# Reading a designed interface on a bacterial CHRD domain

The target is a CHRD domain-containing protein from Bacteria, and the sequence used here may be a single domain of it.

Target sequence: MRWTLAGLLLATIVAVPLHAADYQADLGPMPLDDETKAVIAGRGEAAARLDGTRLTLSGTFHGLPSRATAAHLLIGPAIGVPGTKALSLVVTGGTEGTVAGRYRLSAAQAAALRSGRLYVQIDSESAPPGYAWGPKGTLWGWLLPAHARATPGVPQRDAWFLPQLDTPRR

The site is mostly loops, joined by two tryptophans on strands, Trp140 and Trp142. It is rich in nonpolar and aromatic surface: Pro31, Leu32, the stretch from Pro77 to Pro82, Trp133, Trp160 and Phe161. Charged residues sit around it, with Asp33, Asp34 and Asp166 on the acidic side and Lys37, Arg117 and Arg169 on the basic side.

The binder is an 83-residue helical minibinder.

Starting design: MKKKYTREELDKKIKKLEEKAEKYSPEDKEILYRMIDNLKEIFDLIPEEDKEIYVDYYSEQFIKAKSTLMLQSLVNTLIRFFL

Modelled complex:
């Protein structure tokens, strides 16, 4: 007979303030083309604090063309190179909302975060299932050290997005 | 595992991207060559231990891309992290 006390643990995920974060992600559209540009759109941000192996993450998103359906933390081999799912995030439904999670990272997951290989992905209901970057994937962003934004004068996004190009001729 | 990535290996990948770019209209070709120039600049910024990963992955994505919008979207992804 077990004498287990069923303790009710209320897991409260508190938003991570930007200036207190160890890591930040700038969430933007995953790779798109003329067929997908209507359903792959939006913006967001995430912030994370790492205390030993305990990761607390929170973020916001807006401007999705369809409702958010899931969110993930994934590990790739390098910054900006996609990988595979490591953890699930809690995501609110809708075209705008929040993501959140609290985790005890393994040593490998913590090493991935410290080397800039951990990233956030938000999925939405109308995004296509067939893309190599993740079925239903819409927004993504890598968690990078919050103080590492020291590239002055260089645009950090959208610098060469041109929507009006023809298919190649043979 | 660390691997030294040579300029000759980069030049092979860039040549394939240039061959792809030559199949486009003059206006799109100009945009694609600017994108190739940005990739060369980014290559110098990538940590040495990661260079093979980036060149292998992104050159494959660029060769597979069927529109210049997809190519621009992939380059914009890289620009967000390096430029």
């Amino acid at each position: 007979m077990r004498w287990t006390l069923a303790g009710l643990l209320l897991a409260t995920i508190v938003a991570v303030p930007l200036h207190a974060a160890d890591y930040q992600a700038d969430l933007g559209p995953m790779p798109l083309d003329d067929e997908t540009k209507a359903v792959i759109a939006g913006r967001g941000e995430a912030a994370a604090r790492l205390d030993g192996t305990r990761l607390t993450l929170s973020g916001t998103f807006h401007g999705l063309p369809s409702r958010a359906t899931a969110a993930h933390l994934l590990i790739g081999p390098a910054i900006g190179v996609p990988g595979t799912k490591a953890l699930s995030l809690v995501v609110t439904g809708g075209t705008e909302g929040t993501v959140a999670g609290r985790y005890r990272l393994s040593a490998a997951q913590a090493a991935a975060l410290r080397s800039g290989r951990l990233y956030v992905q938000i999925d939405s209901e109308s995004a296509p299932p067939g893309y190599a970057w993740g079925p239903k994937g819409t927004l993504w962003g890598w968690l990078l050290p919050a103080h590492a934004r020291a590239t002055p004068g260089v645009p950090q996004r959208d610098a060469w997005f041109l929507p009006q190009l023809d298919t190649p001729r043979r | 595992m660390k691997k030294k990535y040579t300029r000759e290996e980069l030049d092979k990948k860039i040549k394939k991207l240039e061959e792809k770019a030559e199949k486009y209209s003059p206006e799109d070709k100009e945009i694609l060559y600017r994108m190739i120039d940005n990739l060369k600049e980014i290559f110098d910024l990538i940590p040495e231990e990661d260079k093979e990963i980036y060149v292998d992955y992104y050159s494959e994505q660029f060769i597979k891309a069927k529109s210049t919008l997809m190519l621009q979207s992939l380059v914009n992804t890289l620009i967000r992290f390096f430029l």

In its modelled complex, helices 3 and 4 make nearly all the contacts. Ile53, Tyr54, Tyr57 and Tyr58 on helix 3 cover the target's 77–82 loop, while Leu69, Met70, Ser73 and Leu74 on helix 4 sit over Pro31 and Leu32. Phe81, near the end of helix 4, reaches Trp142 and Leu144. Every structure and every binding effect described here is computed; none has been measured.

Each mutant is compared with the reference, meaning the best design so far. The starting design is the first reference.

## 1. p.Asp28Met and p.Met70Phe

What happens when helix 2 takes p.Asp28Met and helix 4 takes p.Met70Phe?

Prediction: the mutant is expected to bind about as well as the reference, which stays in place. Residue 28 touches nothing on the target before or after. Phe70 keeps Met70's packing on Pro31, Leu32 and Trp133 but gives up Asp33, and the binder's Leu74 loses Trp133. One large nonpolar side chain replaces another, which probably explains the small effect.

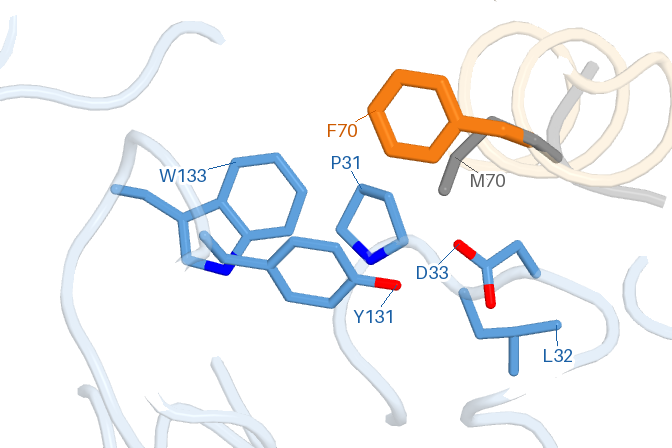
Close-up of p.Met70Phe near target residues Pro31, Leu32, Asp33, Tyr131 and Trp133, with the old side chain gray, the new one orange and the target blue. These views use one predicted model apiece and draw its polar contacts as dashes; the discussion ignores those that don't recur across predictions.

## 2. p.Ile14Val and p.Arg80Pro

Does it help to trim helix 1 with p.Ile14Val and put a proline near the end of helix 4 with p.Arg80Pro?

Prediction: this mutant is a better predicted binder and becomes the new reference. Neither swap builds a contact of its own: residue 14 never meets the target, and Arg80 was only marginally near Gly28, Pro29 and Trp140. Instead the pose shifts. Asp50 now hydrogen-bonds to the backbone of the target's Ile79, a role Tyr54 gives up, and Ile53 gains Ala78. The contacts do not say which swap matters.

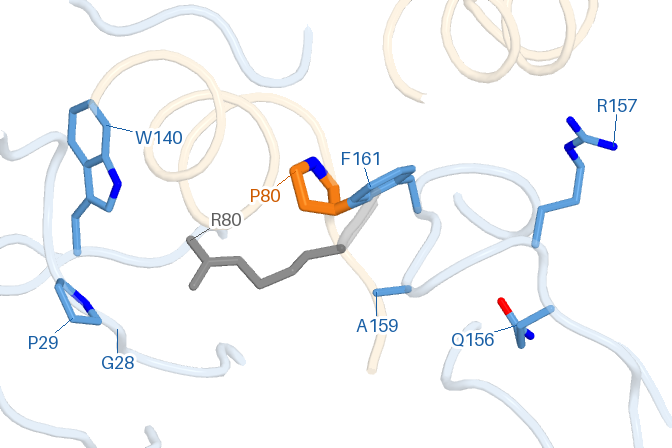
Close-up of p.Arg80Pro, with target residues including Gly28, Pro29, Trp140 and Phe161.

## 3. p.Phe82Leu

Can the loop after helix 4 do without its aromatic ring, as in p.Phe82Leu?

Prediction: predicted affinity is essentially unchanged, and the reference stays. Phe82 packs on the target's Trp160; Leu82 reaches nothing. As the pose moves, Asn38 also loses Trp160, and Asp50 and Tyr54 lose their packing on the target's Ile79. In return, Leu69 gains Lys37 and Thr77 gains Trp142. These gains may offset the losses.

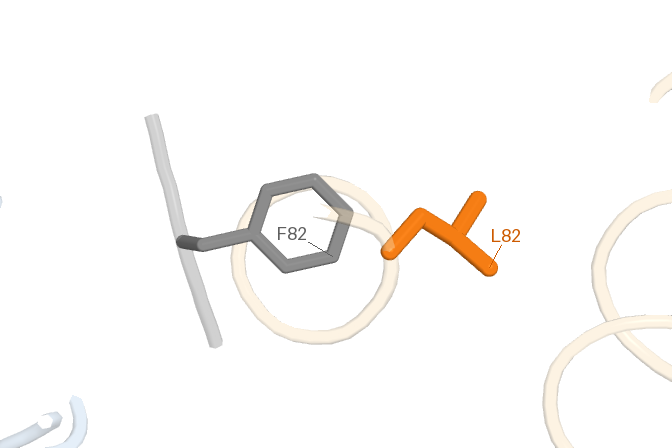
Close-up of p.Phe82Leu, the old binder laid onto the new pose, with no target residue close enough to be drawn.

## 4. p.Ile79Ala

How much does the binder's own Ile79, on helix 4, depend on its size? The test is p.Ile79Ala.

Prediction: the mutant is expected to match the reference, which is kept. Ile79 packs on the target's Trp160, and the much smaller Ala79 still does. Asn76 also picks up Leu165. The lost bulk seems to count for little here.

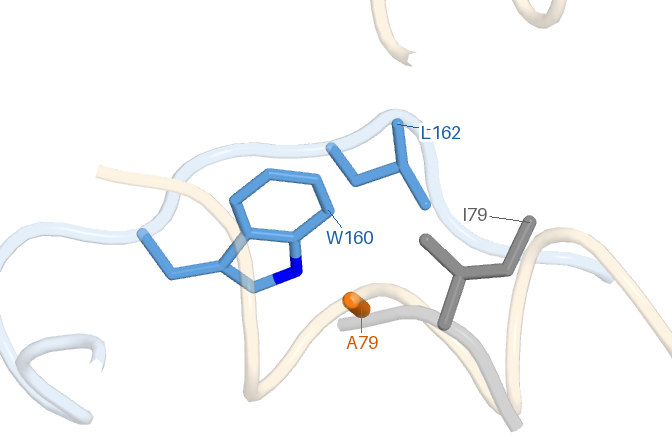
Close-up of p.Ile79Ala, the old binder laid onto the new pose, with target residues Trp160 and Leu162.

## 5. p.Tyr54Asp and p.Phe81Glu

What if two aromatics become acids, through p.Tyr54Asp on helix 3 and p.Phe81Glu on helix 4?

Prediction: this is a far weaker predicted binder, and the reference stands. In the reference, Tyr54 packs on the target's Ile79 and Val81, and Phe81 packs on Ile79, Gly80, Trp142 and Leu144. The mutant's placement is too uncertain for its contacts to be read. A likely reason is that small or charged acids cannot replace aromatic packing on nonpolar surface, but the pair does not show which swap costs more.

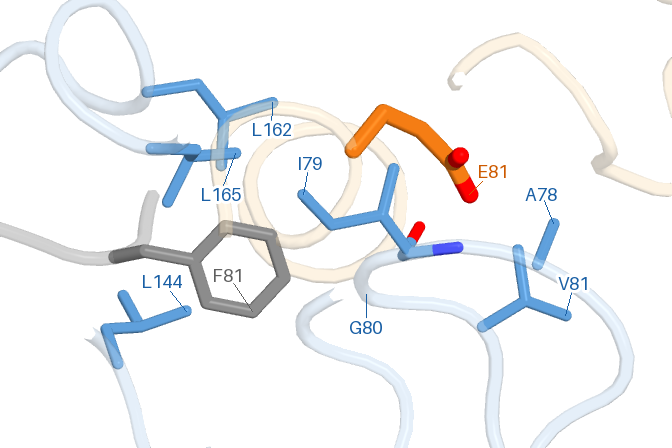
Close-up of p.Phe81Glu, the mutant laid onto the earlier design's pose, with target residues including Ile79, Gly80 and Leu144.

## 6. p.Gln61Pro

Is a proline acceptable within helix 3, as in p.Gln61Pro?

Prediction: predicted affinity is lower, so the reference is retained. Locally the swap looks favorable, since Gln61 was only marginally near Trp133 and Pro61 packs on it. Elsewhere, Asn38 loses Trp160 and Asp50 loses its hydrogen bond to the backbone of the target's Ile79, although Tyr54 regains one there. Proline cannot supply the backbone hydrogen bond that helices normally use, so strain in helix 3 is a plausible cause.

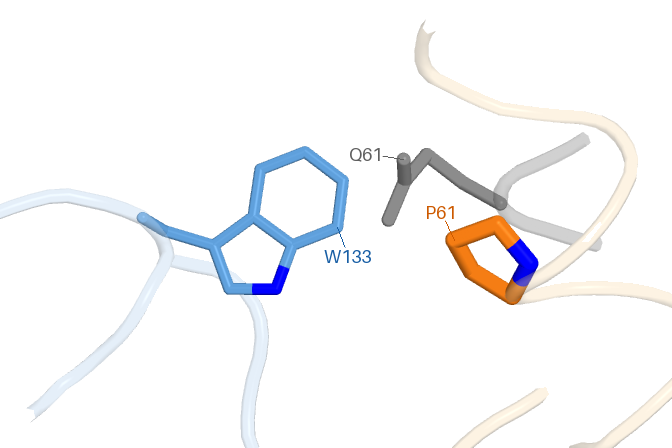
Close-up of p.Gln61Pro beside target residue Trp133.

## 7. p.Ile53Leu

Does the branching of a nonpolar side chain matter on helix 3? Here p.Ile53Leu keeps the same atoms in a different shape.

Prediction: the mutant is a poorer predicted binder, and the reference does not change. Ile53 packs on Pro77, Ala78 and Val81, whereas Leu53 keeps the first two and loses Val81. Leu74 also loses Trp133, while Asn76 gains Leu165. Since polarity is the same, side-chain shape is the likeliest difference.

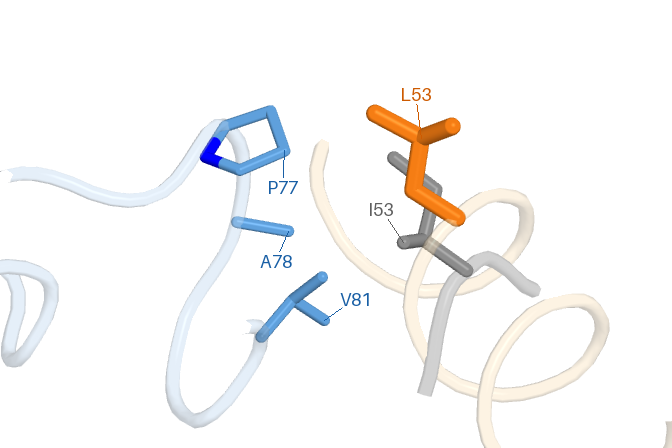
Close-up of p.Ile53Leu against target residues Pro77, Ala78 and Val81.

## 8. p.Tyr58Asp and p.Leu78Phe

What follows from p.Tyr58Asp on helix 3 together with p.Leu78Phe on helix 4?

Prediction: the mutant is expected to be a much weaker binder, and the reference holds. Tyr58 packs on Gly80 and hydrogen-bonds to its backbone, while Leu78 has no steady target contact. No reliable pose emerges for the mutant. Losing Tyr58's reach and ring may be to blame, but the larger Phe78 cannot be cleared.

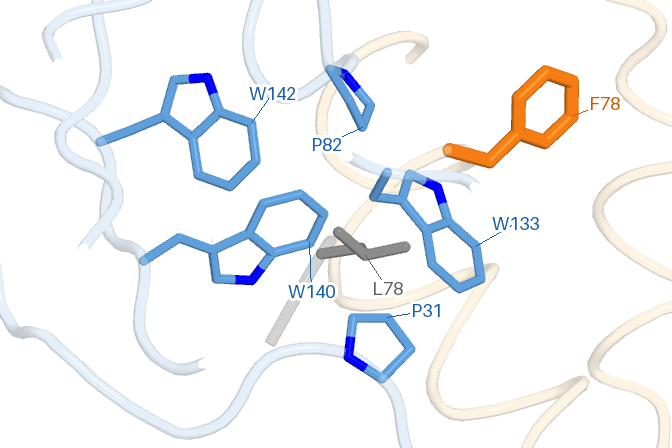
Close-up of p.Leu78Phe, the mutant laid onto the earlier design's pose, with target residues including Pro31, Trp133 and Trp140.

## 9. p.Glu49Asp and p.Ile79Asn

Can helix 3 take the shorter acid of p.Glu49Asp while helix 4 takes the polar p.Ile79Asn?

Prediction: predicted affinity stays level with the reference, which remains. Glu49 was only marginally near Arg117, and Asp49 has no contact. Asn79 loses the packing on Trp160 that Ile79 had, and the binder's Val75 loses it too. Leu69 trades Asp34 for Lys37. The contacts alone do not explain why these losses cost so little.

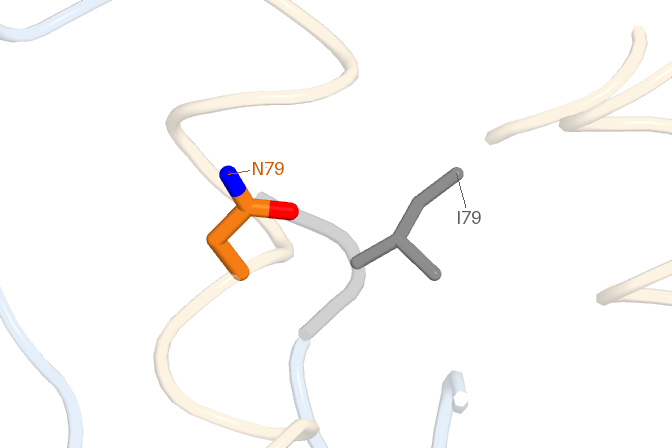
Close-up of p.Ile79Asn, the old binder laid onto the new pose, with no target residue close enough to be drawn.

## 10. p.Asn38Arg

What does a positive charge do on helix 2, introduced by p.Asn38Arg?

Prediction: this mutant is expected to be a stronger binder, and it becomes the new reference. Asn38 packs on Trp160; Arg38 gives that up and forms a salt bridge with Asp166. The pose also shifts, and the hydrogen bond to the backbone of the target's Ile79 passes from Asp50 back to Tyr54. Pairing opposite charges is the simplest explanation for the gain.

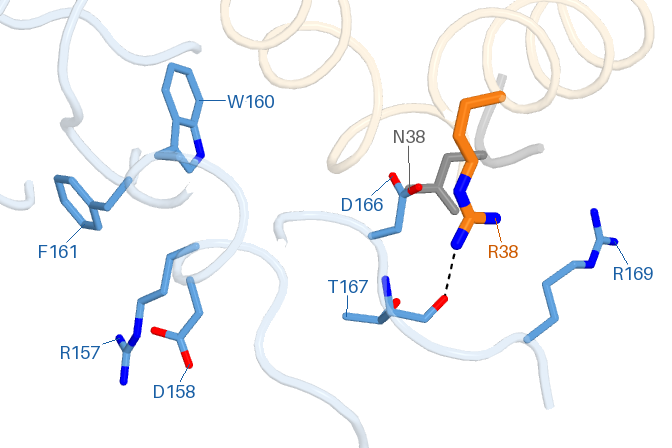
Close-up of p.Asn38Arg near target residues including Trp160, Asp166 and Arg169.

## 11. p.Arg34Lys and p.Met70Asp

How does the interface respond to p.Arg34Lys on helix 2 and p.Met70Asp on helix 4?

Prediction: the mutant is a weaker predicted binder, and the reference is unchanged. Arg34 has a salt bridge with Asp166 that Lys34 does not form. Met70 packs on Pro31, Leu32 and Asp33, but Asp70 keeps only Asp33, and Leu74 loses Pro31. Asp70 places one negative charge near another, a probable penalty, though this pair alone cannot separate it from the change at 34.

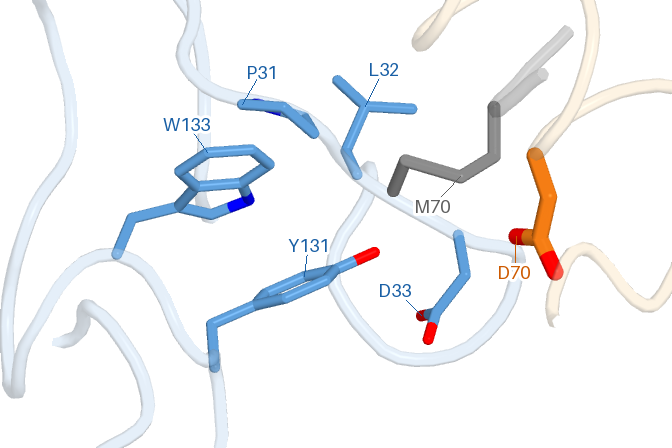
Close-up of p.Met70Asp near target residues Pro31, Leu32, Asp33, Tyr131 and Trp133.

## 12. p.Ile53Leu and p.Tyr58Ser

What if p.Ile53Leu returns, now paired with p.Tyr58Ser on the same helix?

Prediction: predicted affinity is far lower, and the reference stays. Ile53 packs on Pro77 and Val81, and Tyr58 hydrogen-bonds to the backbone of Gly80. The mutant has no dependable pose to compare. Leu53 alone gave a smaller drop on an earlier reference, so the loss of Tyr58's large side chain probably adds to the damage.

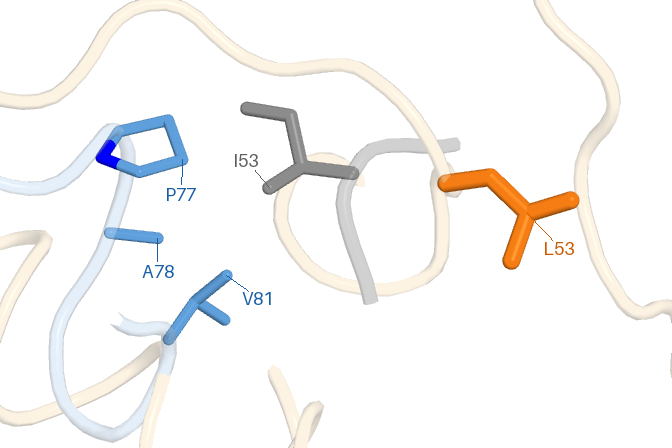
Close-up of p.Ile53Leu, the mutant laid onto the earlier design's pose, with target residues Pro77, Ala78 and Val81.

## 13. p.Arg34Ser

Is the Arg34 salt bridge needed? On helix 2, p.Arg34Ser removes the charge by itself.

Prediction: the mutant is expected to bind about equally well, so the reference is kept. Arg34 pairs with Asp166, whereas Ser34 has no steady contact, and the pose shifts. Arg38 may still offer Asp166 a positive partner, which would make Arg34 partly redundant.

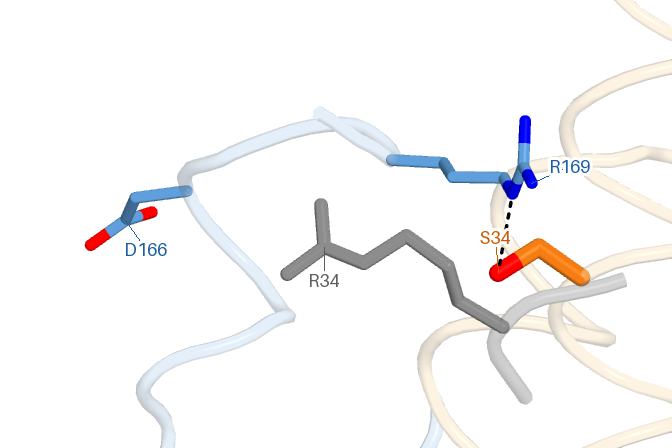
Close-up of p.Arg34Ser near target residues Asp166 and Arg169.

## 14. p.Tyr54Gly and p.Tyr57Phe

Can helix 3 lose a whole side chain through p.Tyr54Gly and a hydroxyl through p.Tyr57Phe?

Prediction: no real change in predicted affinity, and the reference remains. Tyr54's packing on Ala78, Ile79 and Val81 nearly vanishes, along with its hydrogen bond to the backbone of Ile79. Phe57 keeps Val81 and Pro82 and adds Trp133, while Pro47 and Asp50 move onto the target's Ile79. Ile53 loses Val81, Leu69 loses Asp34 and Leu74 loses Pro31. The new contacts may compensate for the lost ones.

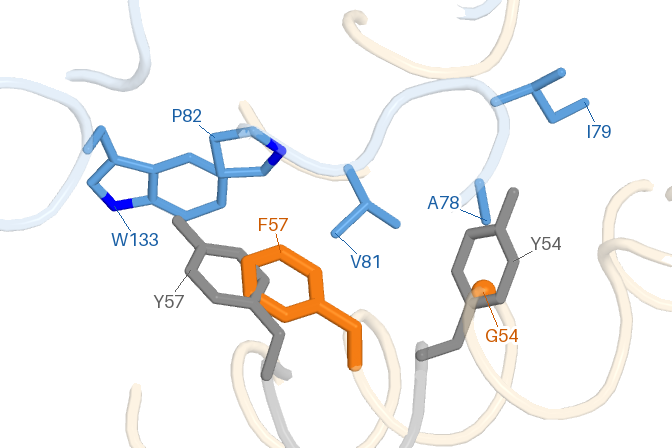
Close-up of p.Tyr54Gly and p.Tyr57Phe with target residues Ala78, Ile79, Val81, Pro82 and Trp133.

## 15. p.Tyr24Leu and p.Tyr54Leu

What do two leucines do, p.Tyr24Leu in a loop and p.Tyr54Leu on helix 3?

Prediction: the mutant is a better predicted binder and becomes the reference. Residue 24 meets no target residue either way. Leu54 keeps the packing on Ile79 and Val81 but loses Ala78 and the hydrogen bond to the backbone of Ile79. Asp50 takes over both. Met70 loses Asp33. A compact nonpolar residue at 54 may leave room for Asp50, but Leu24's share is unknown.

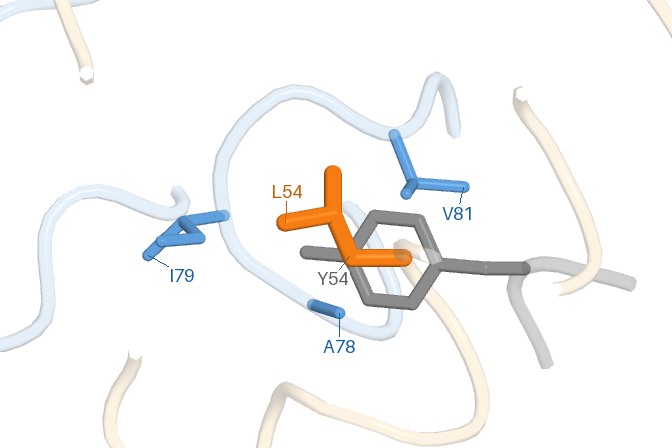
Close-up of p.Tyr54Leu near target residues Ala78, Ile79 and Val81.

## 16. p.Leu69Tyr and p.Ile79Val

Does helix 4 gain from a polar ring at p.Leu69Tyr and a slimmer side chain at p.Ile79Val?

Prediction: the mutant is expected to perform on a par with the reference, which is not replaced. Tyr69 keeps Leu69's packing on Leu32, Asp33, Asp34 and Lys37 and adds a hydrogen bond to Lys37. Val79 swaps Leu162 for Gln164, and Arg34 gains a salt bridge with Asp166. Why these additions bring no predicted benefit is not clear from the contacts.

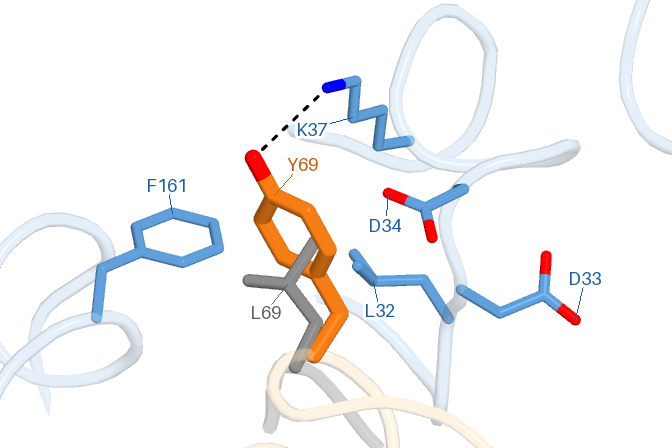
Close-up of p.Leu69Tyr near target residues Leu32, Asp33, Asp34, Lys37 and Phe161.

## The best design

The best design is the mutant from trial 15. It carries p.Ile14Val, p.Tyr24Leu, p.Asn38Arg, p.Tyr54Leu and p.Arg80Pro, and it is a far stronger predicted binder than the starting design.

Final design: MKKKYTREELDKKVKKLEEKAEKLSPEDKEILYRMIDRLKEIFDLIPEEDKEILVDYYSEQFIKAKSTLMLQSLVNTLIPFFL

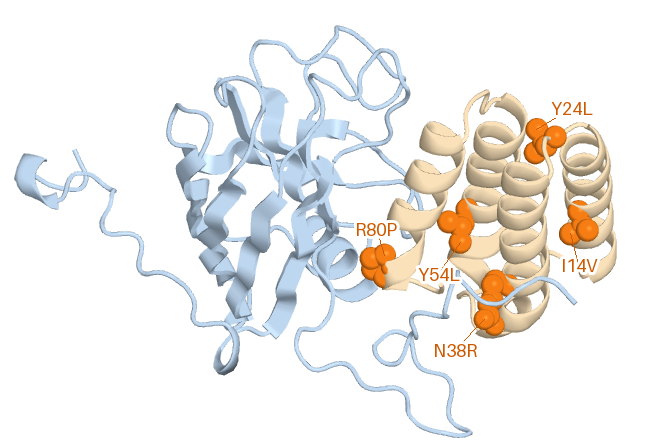
The whole final complex, with the target pale blue, the binder pale orange and the side chains that differ from the start shown as orange spheres.

## What this target wants from a binder

On helix 3, the predictions favor isoleucine at 53, packed against Pro77, Ala78 and Val81; leucine does worse alone and in a pair. They also favor tyrosine at 58, reaching Gly80, since both mutants that lose it fall far, though each carries a second swap. Position 54 is more flexible: leucine appears in a better pair, glycine in a neutral one and aspartate in a very poor one. Asp50 is worth keeping, as it can hydrogen-bond to the backbone of the target's Ile79, but it was never tested directly.

On helix 4, position 70 wants a large nonpolar side chain over Pro31 and Leu32. Phenylalanine is tolerated there, while aspartate, close to Asp33, is probably harmful. Phe81 looks valuable against Trp142 and Leu144, though its only test came paired with a change at 54. Position 79 is forgiving, accepting alanine alone and asparagine or valine in pairs.

On helix 2, arginine at 38 is the clearest single gain, consistent with the nearby Asp166, whereas Arg34 appears dispensable once Arg38 is present.

What to avoid, by these predictions, is acid placed in the nonpolar core of the interface and proline at 61. Proline at 80, near the helix end, belongs to a favorable pair, so where a proline falls seems to matter.